# Design review: a minibinder for a Ranavirus RNA polymerase subunit

The target was a DNA-directed RNA polymerase II subunit from Ranavirus, possibly a single domain of it.

Target sequence: MDPKLVENVAAMLSSRGCGSPCELKFRTWQDLGHECVNPPQGYAIWYASCPVAAPFMKRFEPEPDAVNLLIYETSITFDAVKKLAAIDNLETFPAASFQFNLAKLIPRHVLWKRLNDPGYPKGAKFYPRLLVSDPACKYHGFRRGDLVHVHPHDVYVVI

Starting binder sequence: MKVFQQDFTFPITEEESIKLGEGMLELWAENNGDSPDDYTVEVEILKRHGSIVKAFRISIYKN

Predicted structure:
Amino acid sequence: MDPKLVENVAAMLSSRGCGSPCELKFRTWQDLGHECVNPPQGYAIWYASCPVAAPFMKRFEPEPDAVNLLIYETSITFDAVKKLAAIDNLETFPAASFQFNLAKLIPRHVLWKRLNDPGYPKGAKFYPRLLVSDPACKYHGFRRGDLVHVHPHDVYVVI
Amino acid sequence: MKVFQQDFTFPITEEESIKLGEGMLELWAENNGDSPDDYTVEVEILKRHGSIVKAFRISIYKN
């Protein structure tokens, strides 16, 4: 695995508030790739070295009680994209996403409220919009309905 | 030849978007073992409201 990629994954997790920075360590994951042996609490991290296609999909079992990060090195089929997008506790990233430490480049994004939090404002639909597919949203793990303060600007609603 | 493109929708000023593009170009070149002079970065404003950019595109080209 590329040491720069591992460093940038750790940087992303640190920006999410995953405790003290730790050196992420990986072990072989059958013939599929690598899995993180010391993920932050509540996470599971998977690195696919094989194409993400039907054979992979039959063998991939996300951790049910964790936020799963699946990083894929090579290719992903359209069918796999659709199937993986349906898994609520899974985030997928092409390995190329970790060529950059986005935390050093983008404005500070701070989660303010989630959809089901107490005090979620009734007028949230009138906030300016931020797409859930935005690299900043993927980097921070924001979800639809999240209210995010993008410094030094205003609050935005993720859609 | 375009080697990278990414759209963003978070709020930013035009000046900040240009600096972001410059930072991405430098990191791209470093990651590929090249000089930043081997690349050109373009920042395109896709949508704005006043002085705030609402959507922008960063493209990196190899010279």

All structures and effects described here were predicted by a structural model and remain unverified by experiment.

## 1. M24Q

Replacing M24 in the binder's first helix with glutamine sharply decreased predicted affinity. The methionine had rested against target F100, and the mutant could not be placed reliably on the target. A polar amide was probably a poor partner for that aromatic ring. The starting design remained the parent sequence.

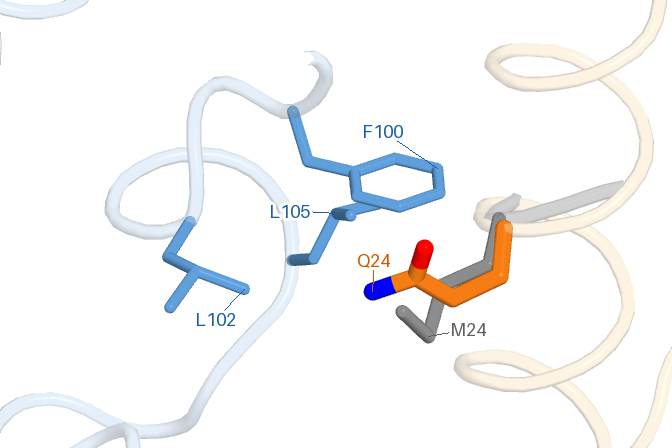
M24Q overlaid on the parent's pose near target F100, L102 and L105, with the old side chain gray, the new one orange and target residues blue. Throughout, dashed lines are the polar contacts of just the one model drawn; the text goes by what most predictions agree on, which may be fewer bonds.

## 2. Q6L, I12T, L27I and I52Q

The mutant combining Q6L, I12T, L27I and I52Q scored above the parent sequence and took its place. On the binder's first strand, L6 kept the contact with target P135, while I27 in the helix still lay against target F100 and L105. T12 in the loop had no steady partner, and Q52 on the third strand only grazed target Y156.

Elsewhere, binder F4, F8 and N31 gained contacts with target A96, L102 and K4, respectively, while binder F10 lost target A136 and binder L20 lost target I106. Leucine may have suited the nonpolar proline ring better than glutamine, but no single replacement could be credited.

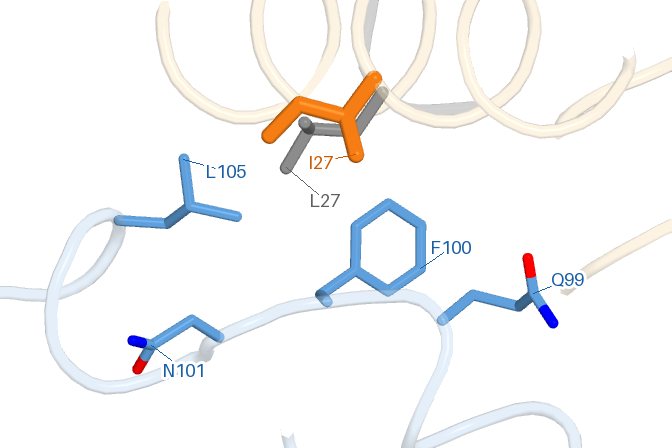
L27I beside target Q99, F100, N101 and L105.

## 3. T9M

T9M, in the loop after the binder's first strand, was computed to be unfavorable and was dropped. Threonine had hydrogen-bonded to target D134 and to the backbone of target L131. Methionine kept the packing against L131 and the bond from its own backbone to D134, but it has no hydroxyl, and the loss of the side-chain bonds likely explained the decline.

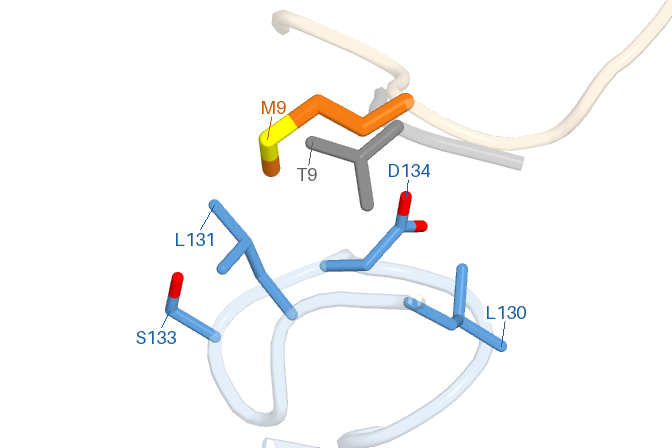
T9M with target L130, L131, S133 and D134.

## 4. L6V, F10Y, L20R and M24R

Predicted binding was greatly reduced by L6V, F10Y, L20R and M24R together, and none was kept. In the parent sequence, L6 had touched target P135, F10 had sat against target I106, P107 and H109, and L20 and M24 had between them covered target L105 and F100. The mutant had no dependable bound position. Charged arginines facing a hydrophobic patch were a plausible cause, although their effect could not be separated from the rest.

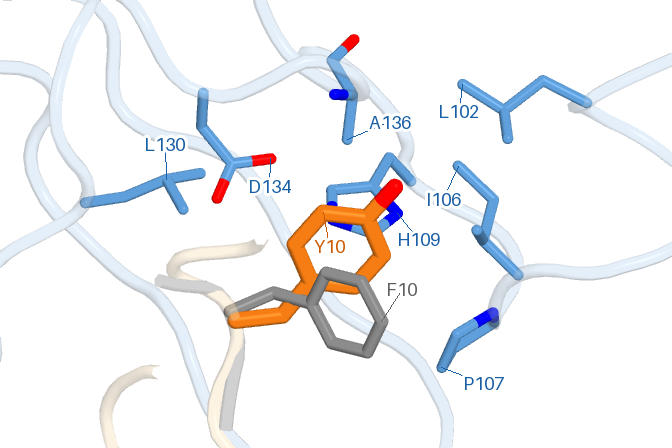
F10Y overlaid on the parent's pose, near target I106, P107, H109 and D134.

## 5. Q52I

Restoring the starting isoleucine with Q52I left predicted binding essentially unchanged. On the binder's third strand, glutamine had brushed target Y156, and isoleucine brushed target H153 instead. The position appeared peripheral, which suggested that I52Q had contributed little to mutant 2. The parent sequence kept Q52.

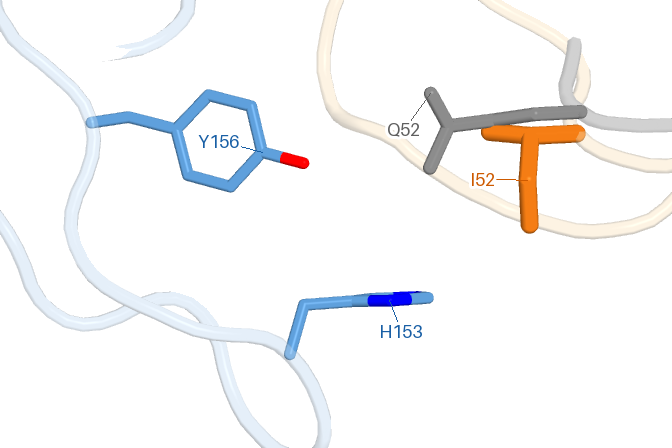
Q52I near target H153 and Y156.

## 6. N31R

N31R, in the binder's first helix, was expected to enhance affinity and was carried forward. Like asparagine, arginine lay against target K4 and hydrogen-bonded to both the backbone and side chain of target Q99. Binder F4 gained contact with target Q99 and binder F10 with target D134, while binder P11 lost target V150. The longer side chain may have offered better hydrogen-bond geometry, but its unchanged partners did not explain the gain.

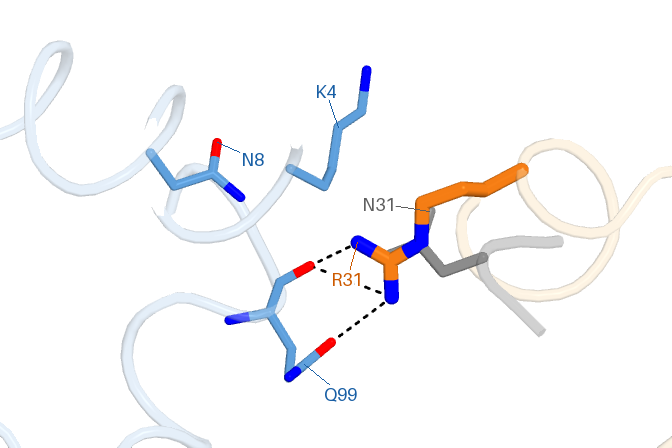
N31R with target K4, N8 and Q99.

## 7. F4Y, Q5S, L6M and T9M

With F4Y, Q5S, L6M and T9M, the mutant scored far below the parent sequence and was set aside. On the first strand, Y4 kept its packing and added a hydrogen bond to the backbone of target A96, S5 lost a marginal contact with A96, and M6 still met target P135. In the loop, M9 lacked threonine's side-chain bond to target D134.

Binder R31 also lost its bond to the backbone of target Q99, and binder M24 left target L105. New contacts from binder L20 to target I106 and binder Q52 to target Y156 evidently did not compensate. T9M had been unfavorable alone, but its share here was uncertain.

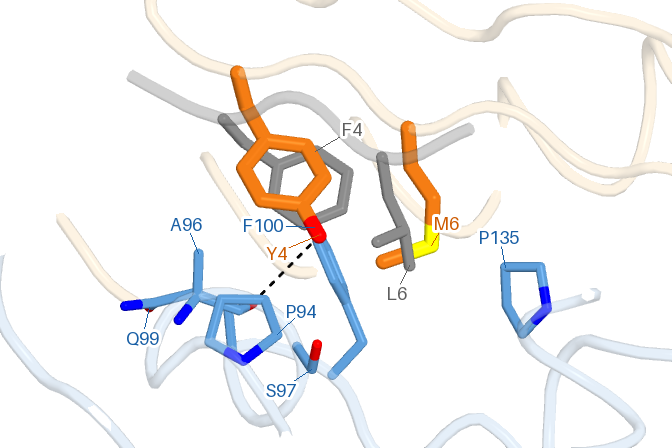
F4Y and L6M near target A96, S97, Q99, F100 and P135.

## 8. F4V

Predicted affinity decreased steeply with F4V on the binder's first strand, so F4 stayed. Phenylalanine had spanned target A96, Q99 and F100, whereas valine reached only F100. Binder T9 and P11 gained contacts while F10 and M24 gave some up. Valine was probably too short to stand in for the broad aromatic ring.

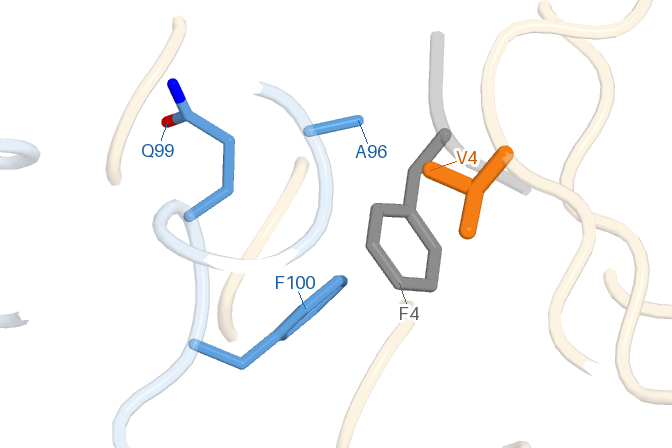
F4V beside target A96, Q99 and F100.

## 9. R31Q

The helix replacement R31Q was expected to reduce affinity and was not adopted. Glutamine still lay against target K4 but lost the hydrogen bonds to target Q99. Because both the shorter asparagine and the longer arginine had made those bonds, the placement of the donor group seemed to matter more than length or polarity alone.

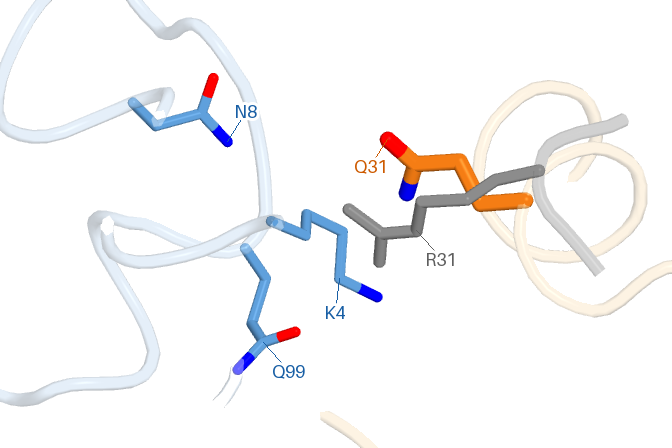
R31Q with target K4, N8 and Q99.

## 10. R31L

At the same position, R31L was computed to be strongly unfavorable, and the parent sequence retained arginine. No convincing bound arrangement emerged for the mutant. A leucine side chain cannot supply arginine's hydrogen bonds to target Q99, and it probably suited the polar surroundings of target K4 and Q99 even less than glutamine had.

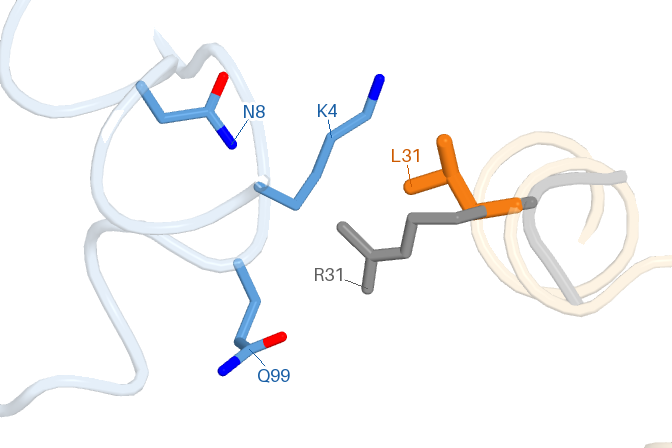
R31L overlaid on the parent's pose, near target K4, N8 and Q99.

## 11. Q5A, T9M, F10R and W28F

Combining Q5A, T9M, F10R and W28F reduced predicted binding, leaving the parent sequence as it was. In the loop, R10 gave up phenylalanine's packing against target I106 and P107 for a hydrogen bond to target H109, contact with L130 and a salt bridge to D134. Binder M9 lost the side-chain bond to target D134 but paired backbone to backbone with target L131. In the helix, F28 held target F100 but lost Q99, and A5 on the strand had no steady partner.

The binder shifted as a whole, with its F4 leaving target A96 and Q99 and its L20 leaving target L105. The new polar contacts apparently did not repay the lost packing, though no replacement could be singled out.

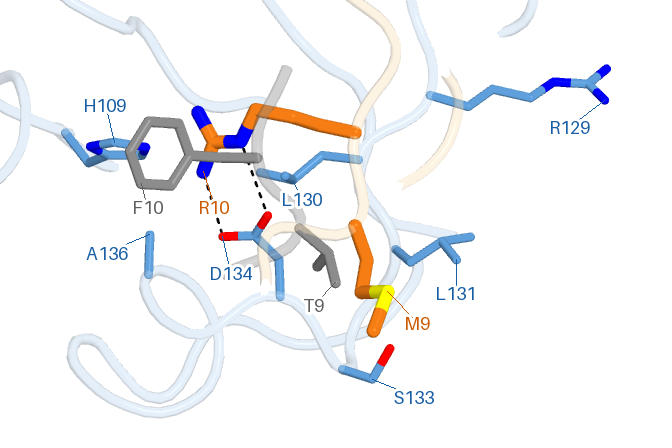
F10R and T9M near target H109, L130, L131 and D134.

## 12. I27A

I27A, in the binder's first helix, caused a large decrease in predicted affinity and was discarded. Isoleucine had bridged target F100 and L105, while alanine touched only F100. Binder F4 also lost target A96 and Q99. Although binder F8 and L20 reached target I106 and binder R31 formed a salt bridge with target D2, these gains did not seem to make up for the missing hydrophobic bulk.

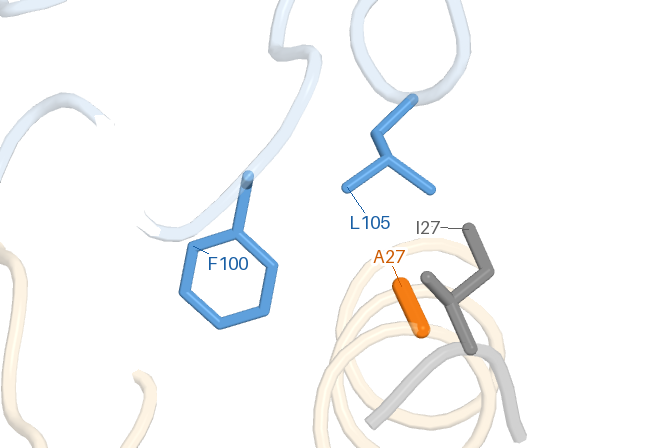
I27A beside target F100 and L105.

## 13. L6W

Predicted binding was greatly improved by L6W, and this mutant became the parent sequence. From the binder's first strand, leucine had reached only target P135. Tryptophan kept that contact and extended to target S97, F100 and L102, so its large indole ring probably filled a mostly nonpolar space that leucine had left open.

Nearby, binder F4 exchanged target Q99 for S97, binder T9 regained its bond to the backbone of target L131, and binder P11 recovered target V150. Binder F10 stopped packing against target D134, and binder M24 against target L105.

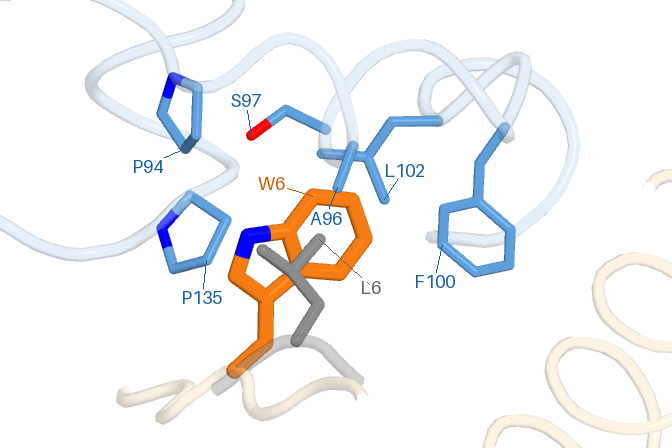
L6W among target S97, F100, L102 and P135.

## 14. D7I

The D7I mutant scored about level with the parent sequence, which kept D7. Aspartate and isoleucine alike only skimmed target D134 and P135. Side chains alternate sides along a strand, so this one, between binder W6 and F8, probably pointed away from the interface.

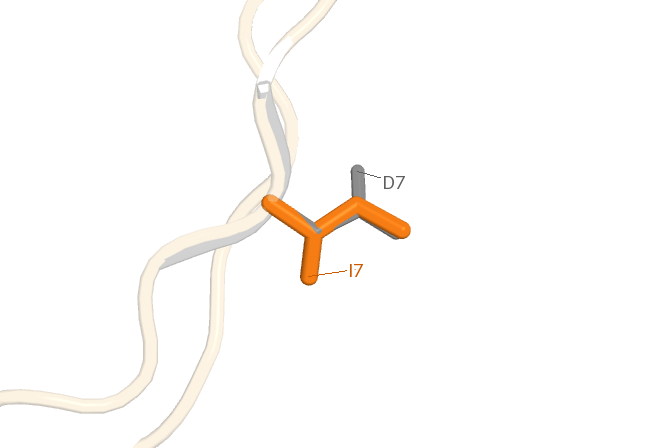
D7I, with no target residue close enough to be drawn.

## 15. F10V

F10V in the binder's loop decreased predicted affinity and was not retained. Phenylalanine had lain against target I106, P107 and H109, with its backbone hydrogen-bonded to target D134. Valine kept only H109, and the neighboring binder P11 lost target V150 and H153. The ring likely helped to position the loop as well as to cover the target's surface.

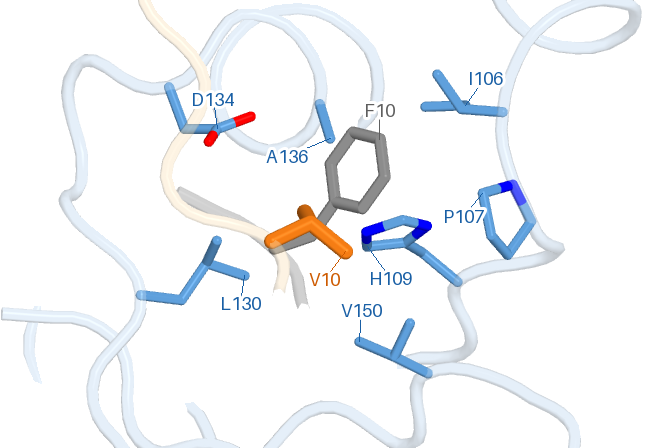
F10V near target I106, P107, H109, D134 and V150.

## 16. F10Y

On its own, F10Y was computed to be unfavorable, so F10 remained. Tyrosine preserved the packing against target I106, P107 and H109, but the backbone bond to target D134 disappeared, and binder P11 lost target V150. Accommodating the added hydroxyl may have nudged the loop out of place.

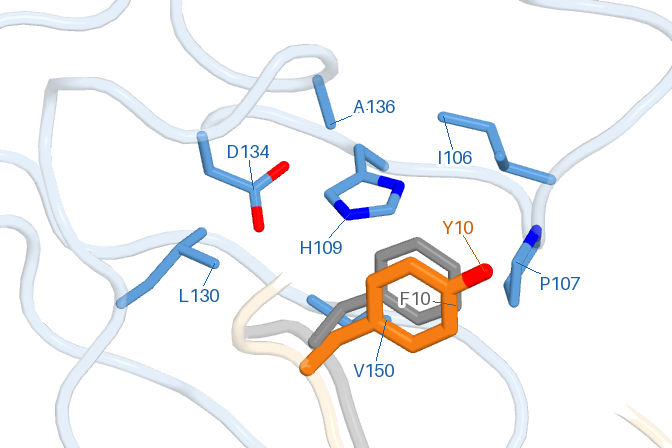
F10Y near target I106, P107, H109, D134 and V150.

## 17. F8W, M24I, Q52R and K54L

Together, F8W, M24I, Q52R and K54L were expected to reduce affinity severely, and all were dropped. Binder F8 had fitted against target L102 and P135, and binder M24 against target F100, while Q52 and K54 on the third strand had hardly reached the target. The mutant could not be positioned with confidence. Crowding by W8 or a poor fit of branched I24 was possible, but the cause remained unresolved.

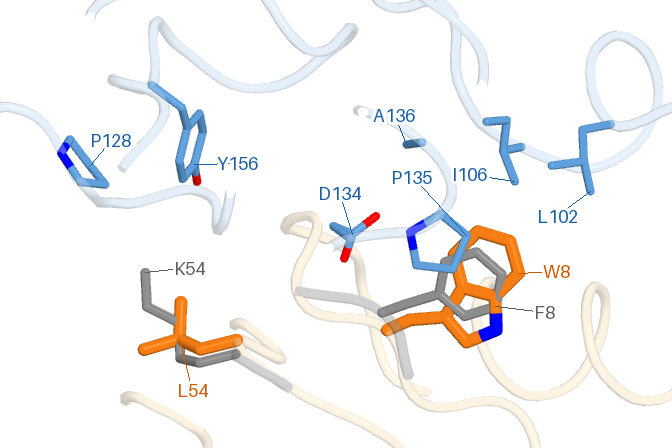
F8W and K54L with target L102, I106, P128, P135 and Y156.

## 18. F4Y

As a single replacement, F4Y scored far below the parent sequence and was rejected. Tyrosine on the first strand kept target A96 and F100 but lost S97, and binder W28 lost its contact with target A96. These modest changes did not fully explain so large a drop, though burying a hydroxyl may have been costly. The result suggested that F4Y had also contributed to the decline of mutant 7, despite its added hydrogen bond there.

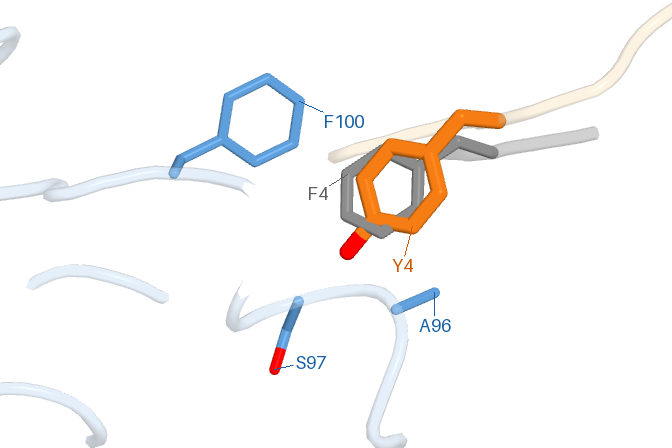
F4Y beside target A96, S97 and F100.

## 19. D7S

With D7S, predicted binding was about the same, and the parent sequence again kept D7. Serine made the same glancing contact with target D134 and P135 as aspartate, while binder F8 gained packing against target D134. Charged, hydrophobic and small polar side chains thus all appeared acceptable at this strand position.

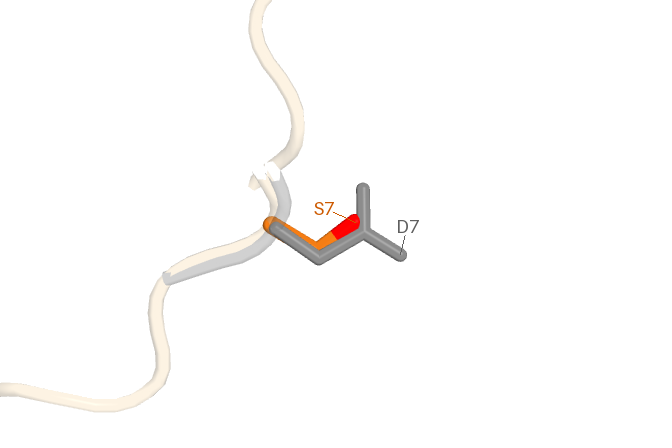
D7S, with no target residue near enough to be shown.

## The final design

The best design was mutant 13, which carried Q6W, I12T, L27I, N31R and I52Q relative to the start. Its predicted binding was much improved over the starting design, and its interface was modelled with confidence.

Final binder sequence: MKVFQWDFTFPTTEEESIKLGEGMLEIWAERNGDSPDDYTVEVEILKRHGSQVKAFRISIYKN

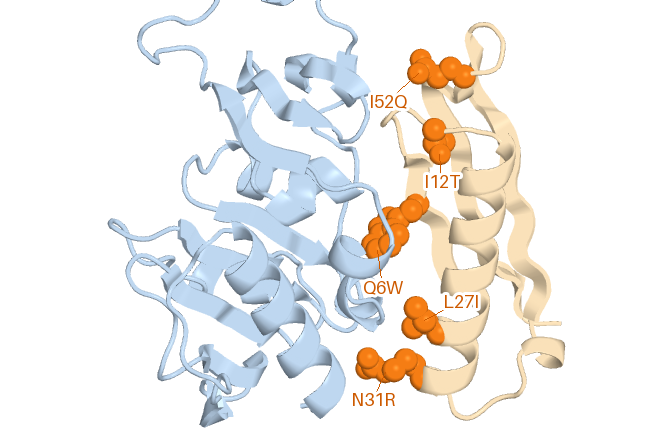
The whole final complex, with the target pale blue, the binder pale orange and the side chains that differ from the start as orange spheres.

## What the predictions favored

The predictions favored broad hydrophobic coverage of target F100, L102, L105 and P135. On the binder's first strand, this meant phenylalanine at position 4 and tryptophan at position 6, the source of the largest gain, alongside F8, which was never varied alone. From the helix, M24 and a bulky aliphatic residue at position 27 covered the same patch, flanked by L20 and W28.

In the binder's loop, the favored residues were threonine at position 9, hydrogen-bonded to target L131 and D134, and phenylalanine at position 10, against target I106, P107 and H109. Binder P11 extended the interface to target V150, H153 and Y156. Arginine was preferred at position 31, where it bonded to target Q99 and, in the final model, formed a salt bridge with target D2. Binder positions 7 and 52 tolerated the single replacements tried, without gain.

The predictions argued against shrinking binder F4, F10 or I27, turning either of those phenylalanines into tyrosine, placing a polar residue at position 24, or giving up the side-chain hydrogen bonds at positions 9 and 31.